# Reading the interface between a nanobody and a carrier domain

The target was a carrier domain-containing protein from Methylobacterium variabile: MTEDAVLAELGPLFEEIFGEPIALSPGLTAEDVEGWDSTRMIEIIVAVEAHFRITLTTREVDGLRSVGDLAAVIVRRSAGRLTGG

The starting binder was a nanobody, numbered sequentially along its chain: DVQLVESGGGSVQAGGSLRLSCAASGKTDSISAMGWFRQAPGKEREGVAAGFKIFGMKYYADSVKGRFTVSLDNAENTVYLQMNSLKPEDTALYYCAASTTLDLTRSPFDIMDYWGQGTQVTVSS

Structure prediction before any mutation:
């Protein structure tokens, strides 16, 4: 999957979690979204892992600075699934 | 392995502003959170403002919300505290702190591992 395709799939997940449409862009951070706290961040990680069928390490999560970073990690982990076949 | 150096403290009249800076050096790639604490004489040290690097999440003590802004510059490994509308009650020694532990179930104020020497802020009435 491309990062743009991942961003498109993240839209509905974020909308469900925050209860309103969120315009996702690679530079989007928690400061751009009202109510984004630790609870919402945990919900985002859980939803991403379930939707994309991947597992993120603690270090990968700690390295996320923006939605673009999240998309990049998803692409990387999804590619790893495909190589094992 | 993280060293923290604060700057920007000083004296100001009530209603004034100050900006504190804290530069991190050493194994800064491991830093997951940075923030500011303060301690007035005879009082317990308290968290003021902090954030996880993850998605730029920020946390503030109720007493400073709307007046103080914390920001992190990951490229320079520096955390800032913009303090506006200062009150005499804000007079304290302000410490920079950092954590290399990521635990989203805890307040960043509870996981700090590394501490600076502190910079004095004095607000006169």
């Amino acid at each position: 999957m491309t990062e743009d395709a991942v961003l498109a799939e993240l839209g509905p997940l974020f909308e469900e979690i925050f209860g309103e449409p969120i315009a996702l862009s690679p530079g989007l951070t928690a400061e751009d979204v009202e109510g984004w706290d630790s609870t919402r961040m945990i919900e985002i990680i859980v939803a991403v892992e379930a939707h994309f069928r991947i597992t993120l390490t603690t270090r990968e999560v700690d390295g996320l600075r923006s939605v673009g970073d999240l998309a990049a990690v998803i692409v990387r982990r999804s590619a790893g699934r495909l190589t094992g076949g | 392995d993280v060293q923290l150096v604060e700057s920007g403290g000083g004296s100001v009249q009530a209603g004034g502003s100050l900006r504190l800076s804290c530069a991190a050096s050493g194994k800064t790639d491991s830093i997951s959170a940075m923030g500011w604490f303060r301690q007035a004489p005879g009082k317990e040290r308290e968290g003021v403002a902090a954030g996880f690097k993850i998605f730029g999440m920020k946390y503030y003590a109720d007493s400073v919300k709307g007046r103080f802004t914390v920001s992190l510059d990951n490229a320079e490994n520096t955390v800032y505290l913009q303090m506006n509308s200062l009150k005499p009650e804000d007079t304290a020694l302000y410490y920079c702190a950092a954590s290399t532990t990521l635990d989203l179930t805890r307040s960043p104020f509870d996981i700090m591992d590394y501490w600076g020497q502190g910079t004095q802020v004095t607000v006169s009435s």

The site spanned helices and loops of the target, with hydrophobic Trp36, Met41, Val61 and Leu64 alongside charged Glu31, Asp62 and Arg65. The binder met it mainly with CDR2, joined by Leu102 and Leu104 of CDR3.

Effects on binding were judged by computer, and the structures too were modelled, not measured. Each variant was built on and compared with the best design so far, which we will call the reference.

## 1. Lys58 to Tyr and Leu104 to Asn

This pair came out far behind in the prediction, with no reliable pose. The binder's Lys58 had formed a salt bridge with target Glu31, while Leu104 had rested against target Met41 and Ile42. Losing the charge, the hydrophobic contact or both could have been responsible.

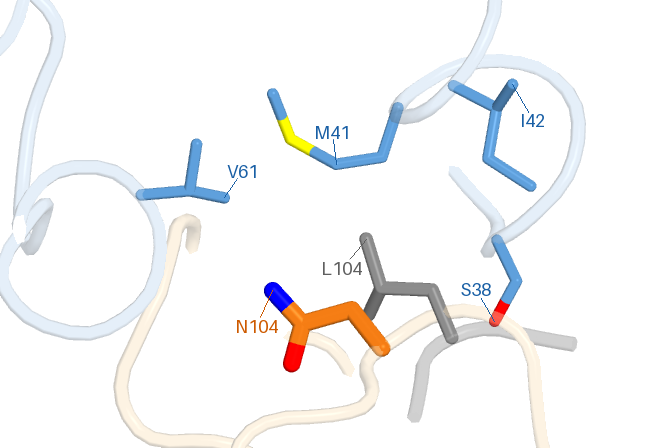
Leu104 to Asn, laid onto the earlier pose near Ser38, Met41, Ile42 and Val61, with the old side chain gray, the new one orange and target residues blue. Only one of the repeated predictions is pictured each time, with dashes for its possible hydrogen bonds; the text goes by what most predictions agree on, which may be fewer bonds.

## 2. Gly56 to Phe and Leu102 to Phe

Together, these swaps were predicted to be helpful, and the variant became the reference. Gly56 had only grazed the target, whereas Phe56 lay against its Thr29 and Arg65. At binder position 102, contact spread from target Asp62 to include Thr58 and Val61. Both rings covered more surface, though this comparison could not divide the credit.

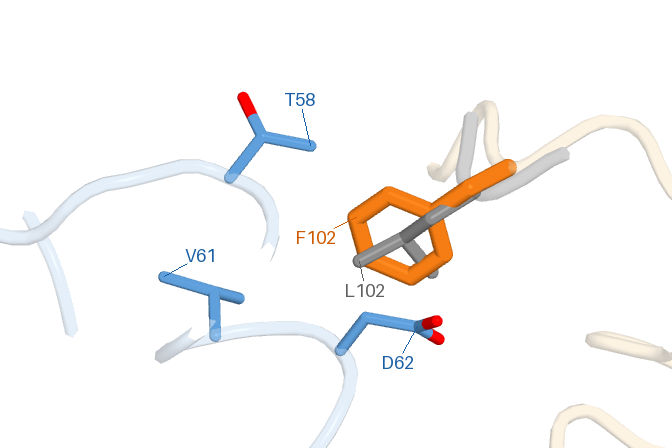
Leu102 to Phe, with target Thr58, Val61 and Asp62.

## 3. Thr100 to Val

This CDR3 swap made no real difference to the prediction and was not kept. Neither side chain touched the target steadily, so trading a hydroxyl for a methyl had little to disturb at the interface.

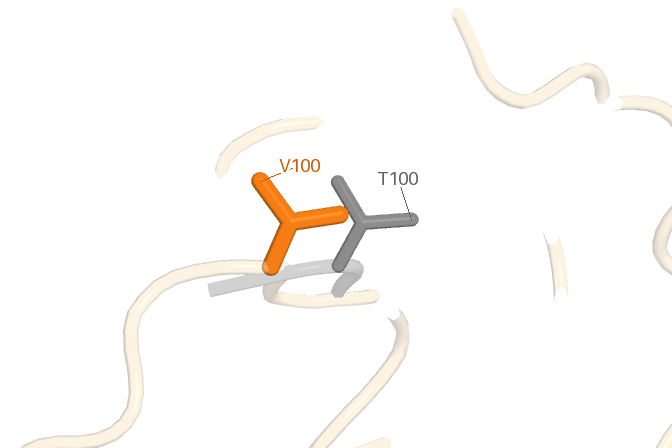
Thr100 to Val, with no target residue close enough to draw.

## 4. Leu104 to Gln

Glutamine was predicted to be harmless, and the reference stayed. The binder's backbone hydrogen bond to target Ser38 survived, while this residue's packing against target Met41 and Ile42 disappeared. That hydrophobic contact was apparently dispensable here.

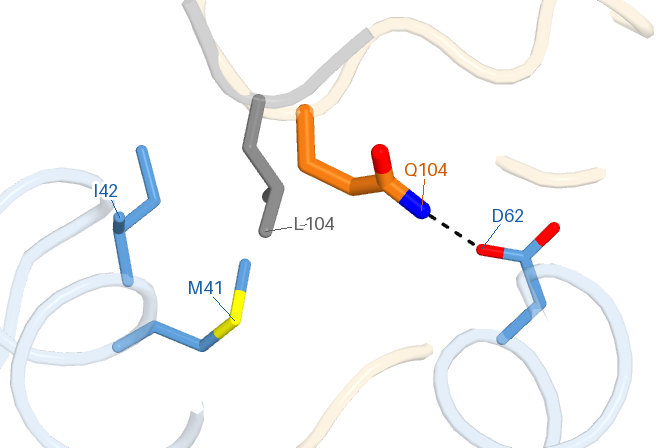
Leu104 to Gln, with target Met41, Ile42 and Asp62.

## 5. Phe55 to Gln

The variant fell far behind in the prediction and had no trustworthy pose. The binder's Phe55 had nestled among target Trp36, Met41, Leu64, Val67 and Leu70, with its backbone hydrogen-bonded to those of target Ala30 and Leu64. A flexible, polar amide was probably a poor substitute for a ring in that greasy pocket.

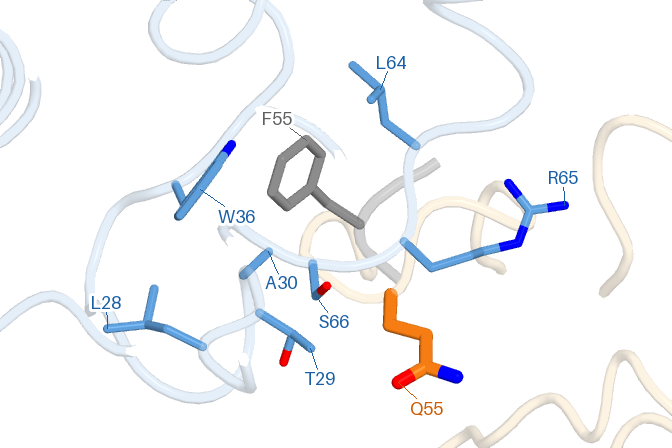
Phe55 to Gln, laid onto the earlier pose near target Ala30, Trp36, Leu64 and Arg65.

## 6. Phe55 to Trp and Leu104 to Val

The prediction put this pair far behind, again without a dependable pose. Tryptophan was aromatic but possibly too bulky for the pocket that had held Phe55. Since the binder's position 104 had tolerated glutamine, suspicion fell mainly on the larger ring, although a short, branched valine might have caused trouble of its own.

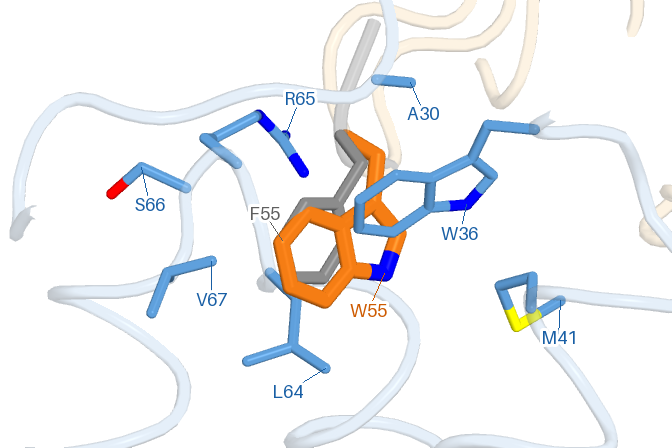
Phe55 to Trp, with target Ala30, Trp36, Met41, Leu64 and Val67.

## 7. Pro108 to Val

Valine came out ahead in the prediction and was carried forward. Neither residue at this CDR3 position made steady target contact. Elsewhere, binder Ser32 gained a hydrogen bond to target Asp62, while binder Glu76 lost its salt bridge to target Arg65 and binder Leu104 its hydrogen bond to target Ser38. Removing proline may have let the loop settle differently, but the contacts offered no clear explanation.

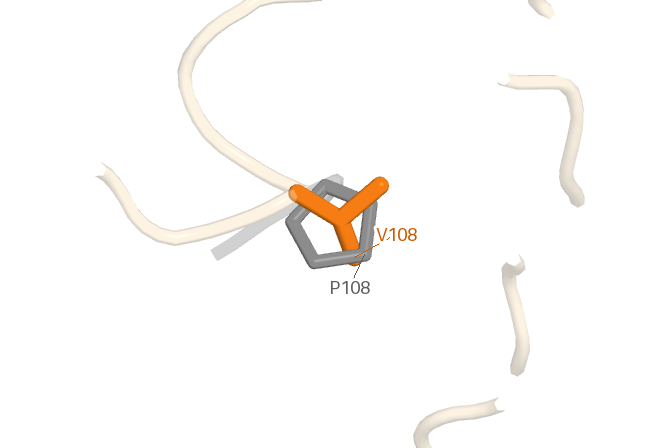
Pro108 to Val, with no target residue close enough to draw.

## 8. Phe102 to Leu

Restoring leucine left the prediction about level, and Phe102 stayed in the reference. Leucine still reached target Val61 and Asp62, though not Thr58, and the hydrogen bond from binder Ser32 was lost. A smaller hydrophobic side chain seemed sufficient.

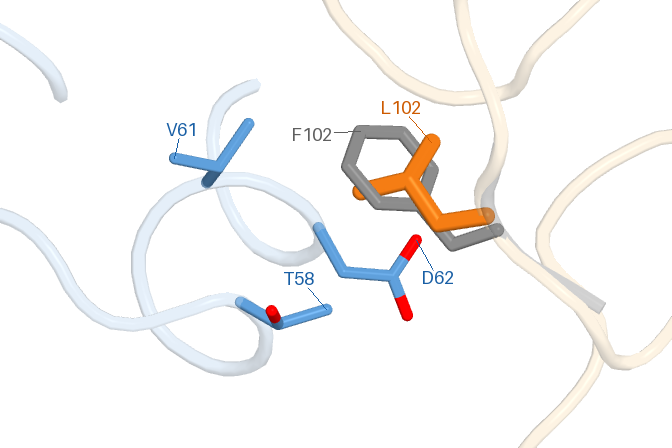
Phe102 to Leu, with target Thr58, Val61 and Asp62.

## 9. Phe102 to Tyr

Adding this one hydroxyl was predicted to be very harmful. Tyrosine touched the same target residues, Thr58, Val61 and Asp62. The binder's Ser32 hydrogen bond vanished, but it had also done so harmlessly with leucine. Perhaps the hydroxyl was poorly accommodated; the contacts did not account for so large a drop.

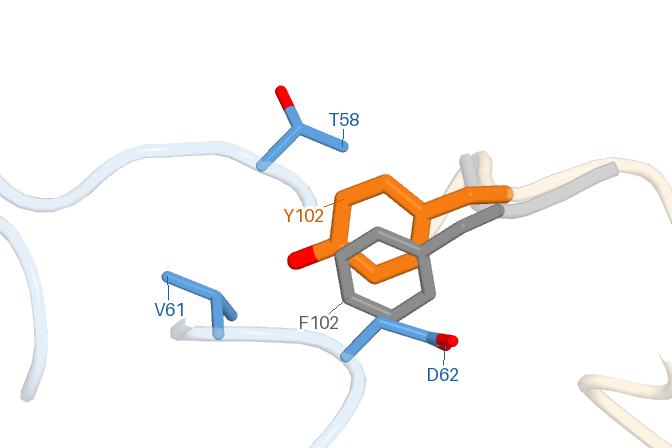
Phe102 to Tyr, with target Thr58, Val61 and Asp62.

## 10. Phe102 to Arg

Arginine came out behind in the prediction. It formed a salt bridge with target Asp62 but gave up target Thr58 and Val61, and several contacts shifted elsewhere. Pairing the charges apparently did not compensate for the lost nonpolar packing.

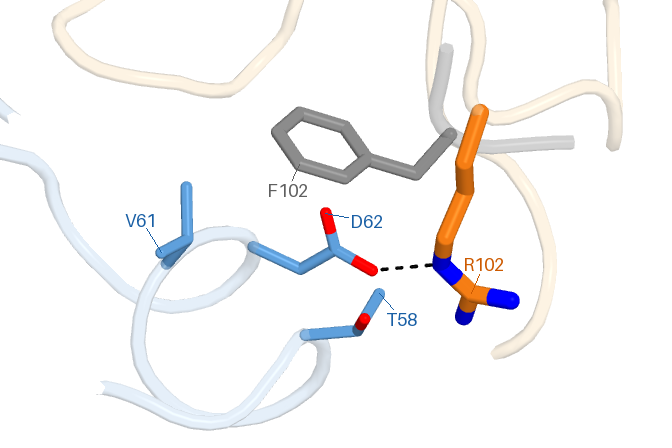
Phe102 to Arg, with target Thr58, Val61 and Asp62.

## 11. Phe56 to Gly and Phe102 to Leu

Undoing both earlier swaps was predicted to be harmful. Glycine left target Thr29 and Arg65 without the ring, and Leu102 now touched only target Asp62. Leucine alone had been harmless against this same reference, so the comparison pointed to the value of Phe56, which may also have helped hold the rest of the binder in place.

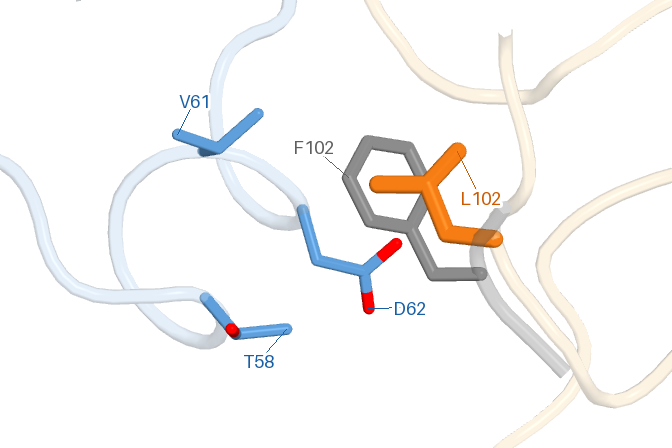
Phe102 to Leu, with target Thr58, Val61 and Asp62.

## 12. Phe55 to Gln and Phe102 to Met

This combination landed far behind in the prediction, and no convincing pose emerged. It took the binder's rings away from both the Trp36 pocket and the Val61 patch of the target. Gln55 alone had been similarly damaging in an earlier reference, so little could be learned about Met102.

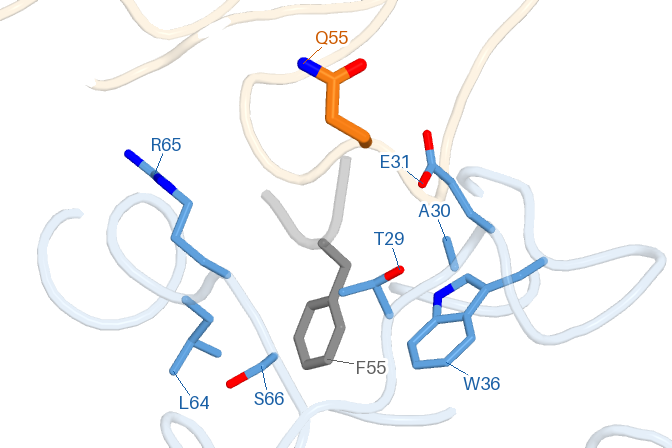
Phe55 to Gln, laid onto the earlier pose near target Ala30, Trp36, Leu64 and Arg65.

## 13. Phe52 to Met

The prediction placed methionine ahead, making this variant the new reference. The binder's Phe52, in CDR2, had only brushed target Ser38, and Met52 made no steady target contact. Binder Met57 and Tyr59 each lost a contact with Ser38 as well. The contacts did not explain the gain, though a more flexible side chain might have eased the loop's packing.

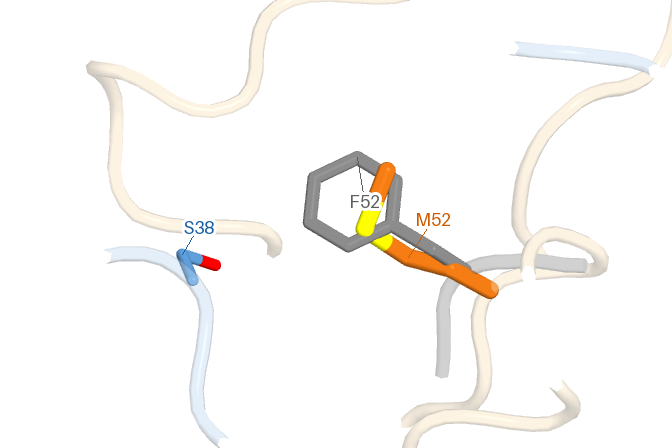
Phe52 to Met, with target Ser38.

## 14. Phe102 to Asn

Asparagine was predicted to be harmful. It hydrogen-bonded to target Asp62 but no longer reached target Thr58 or Val61. As with arginine, a polar link to the acid seemed worth less than hydrophobic cover beside it.

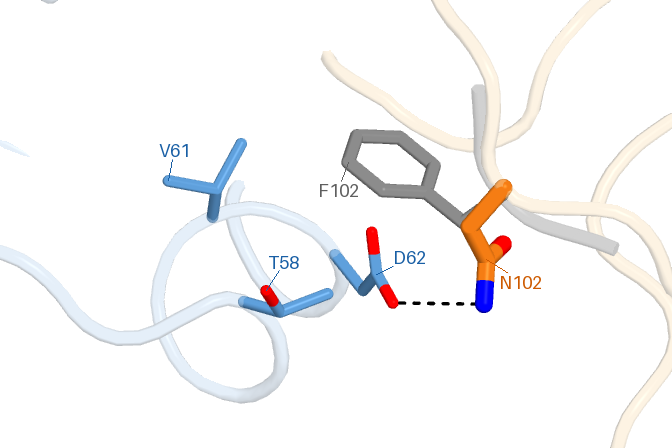
Phe102 to Asn, with target Thr58, Val61 and Asp62.

## 15. Lys53 to Glu and Ile54 to Tyr

These neighbouring CDR2 swaps came out far behind in the prediction, leaving the pose uncertain. Lys53 had leaned on target Arg65, and Ile54 on target Met41 and Val61. Glutamate offered a complementary charge, but tyrosine may have crowded the space that isoleucine filled. Neither was tried alone, so the cause stayed open.

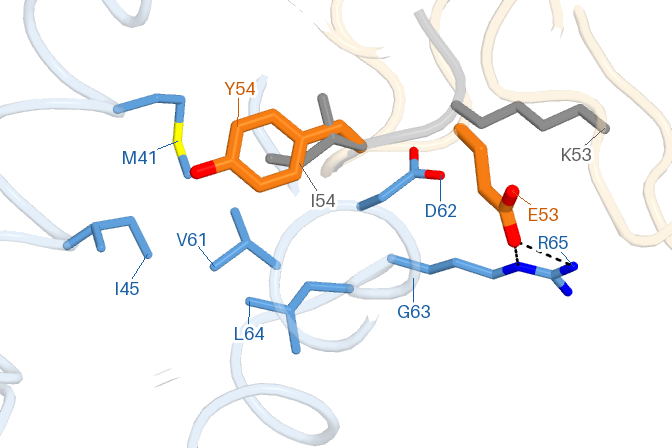
Ile54 to Tyr and Lys53 to Glu, with target Met41, Val61, Asp62 and Arg65.

## 16. Lys53 to Arg and Phe102 to Leu

In the prediction, this variant came out behind. The binder's Arg53 still packed against target Arg65 but brought a like charge close to it, while Leu102 let go of target Thr58. Repulsion was the likelier cause, since leucine had been harmless before, albeit in an earlier reference.

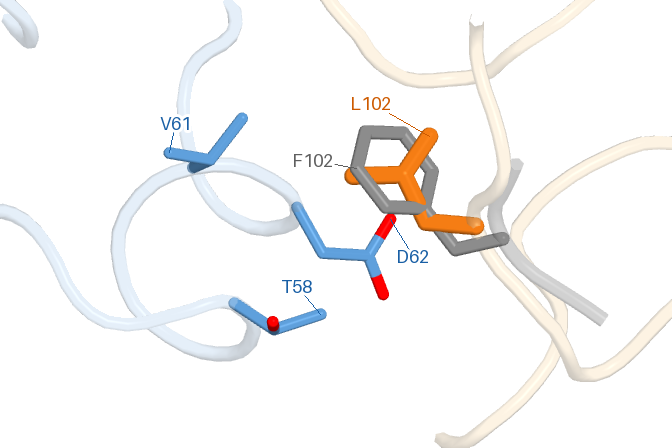
Phe102 to Leu, with target Thr58, Val61 and Asp62.

## What this target wants

The best design was variant 13, which carried Phe52 to Met, Gly56 to Phe, Leu102 to Phe and Pro108 to Val. It came out far ahead of the start in the prediction, with a confidently modelled interface.

Its sequence was: DVQLVESGGGSVQAGGSLRLSCAASGKTDSISAMGWFRQAPGKEREGVAAGMKIFFMKYYADSVKGRFTVSLDNAENTVYLQMNSLKPEDTALYYCAASTTFDLTRSVFDIMDYWGQGTQVTVSS

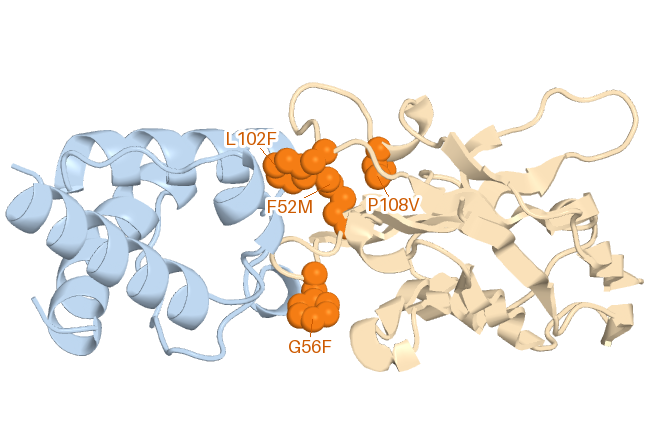
The whole final complex, with the target pale blue, the binder pale orange and side chains that differ from the start as orange spheres.

The predictions favored an interface carried by the binder's CDR2. Phe55 filled the target's hydrophobic pocket and paired with its backbone, while Phe56 covered target Thr29, Glu31 and Arg65. Around them, binder Ile54 and Met57 packed against target Met41, Lys58 paired with target Glu31, and Tyr59 hydrogen-bonded to target Ser38, though none of these was tested alone.

In the binder's CDR3, the predictions favored phenylalanine or leucine at 102, against target Val61, and accepted leucine or glutamine at 104. They also preferred Met52 and Val108, neither of which touched the target steadily.

They argued against glutamine at binder position 55, glycine at 56, and tyrosine, arginine or asparagine at 102. Less certainly, they discouraged bulkier rings at 54 and 55, and an arginine at 53 beside the target's Arg65.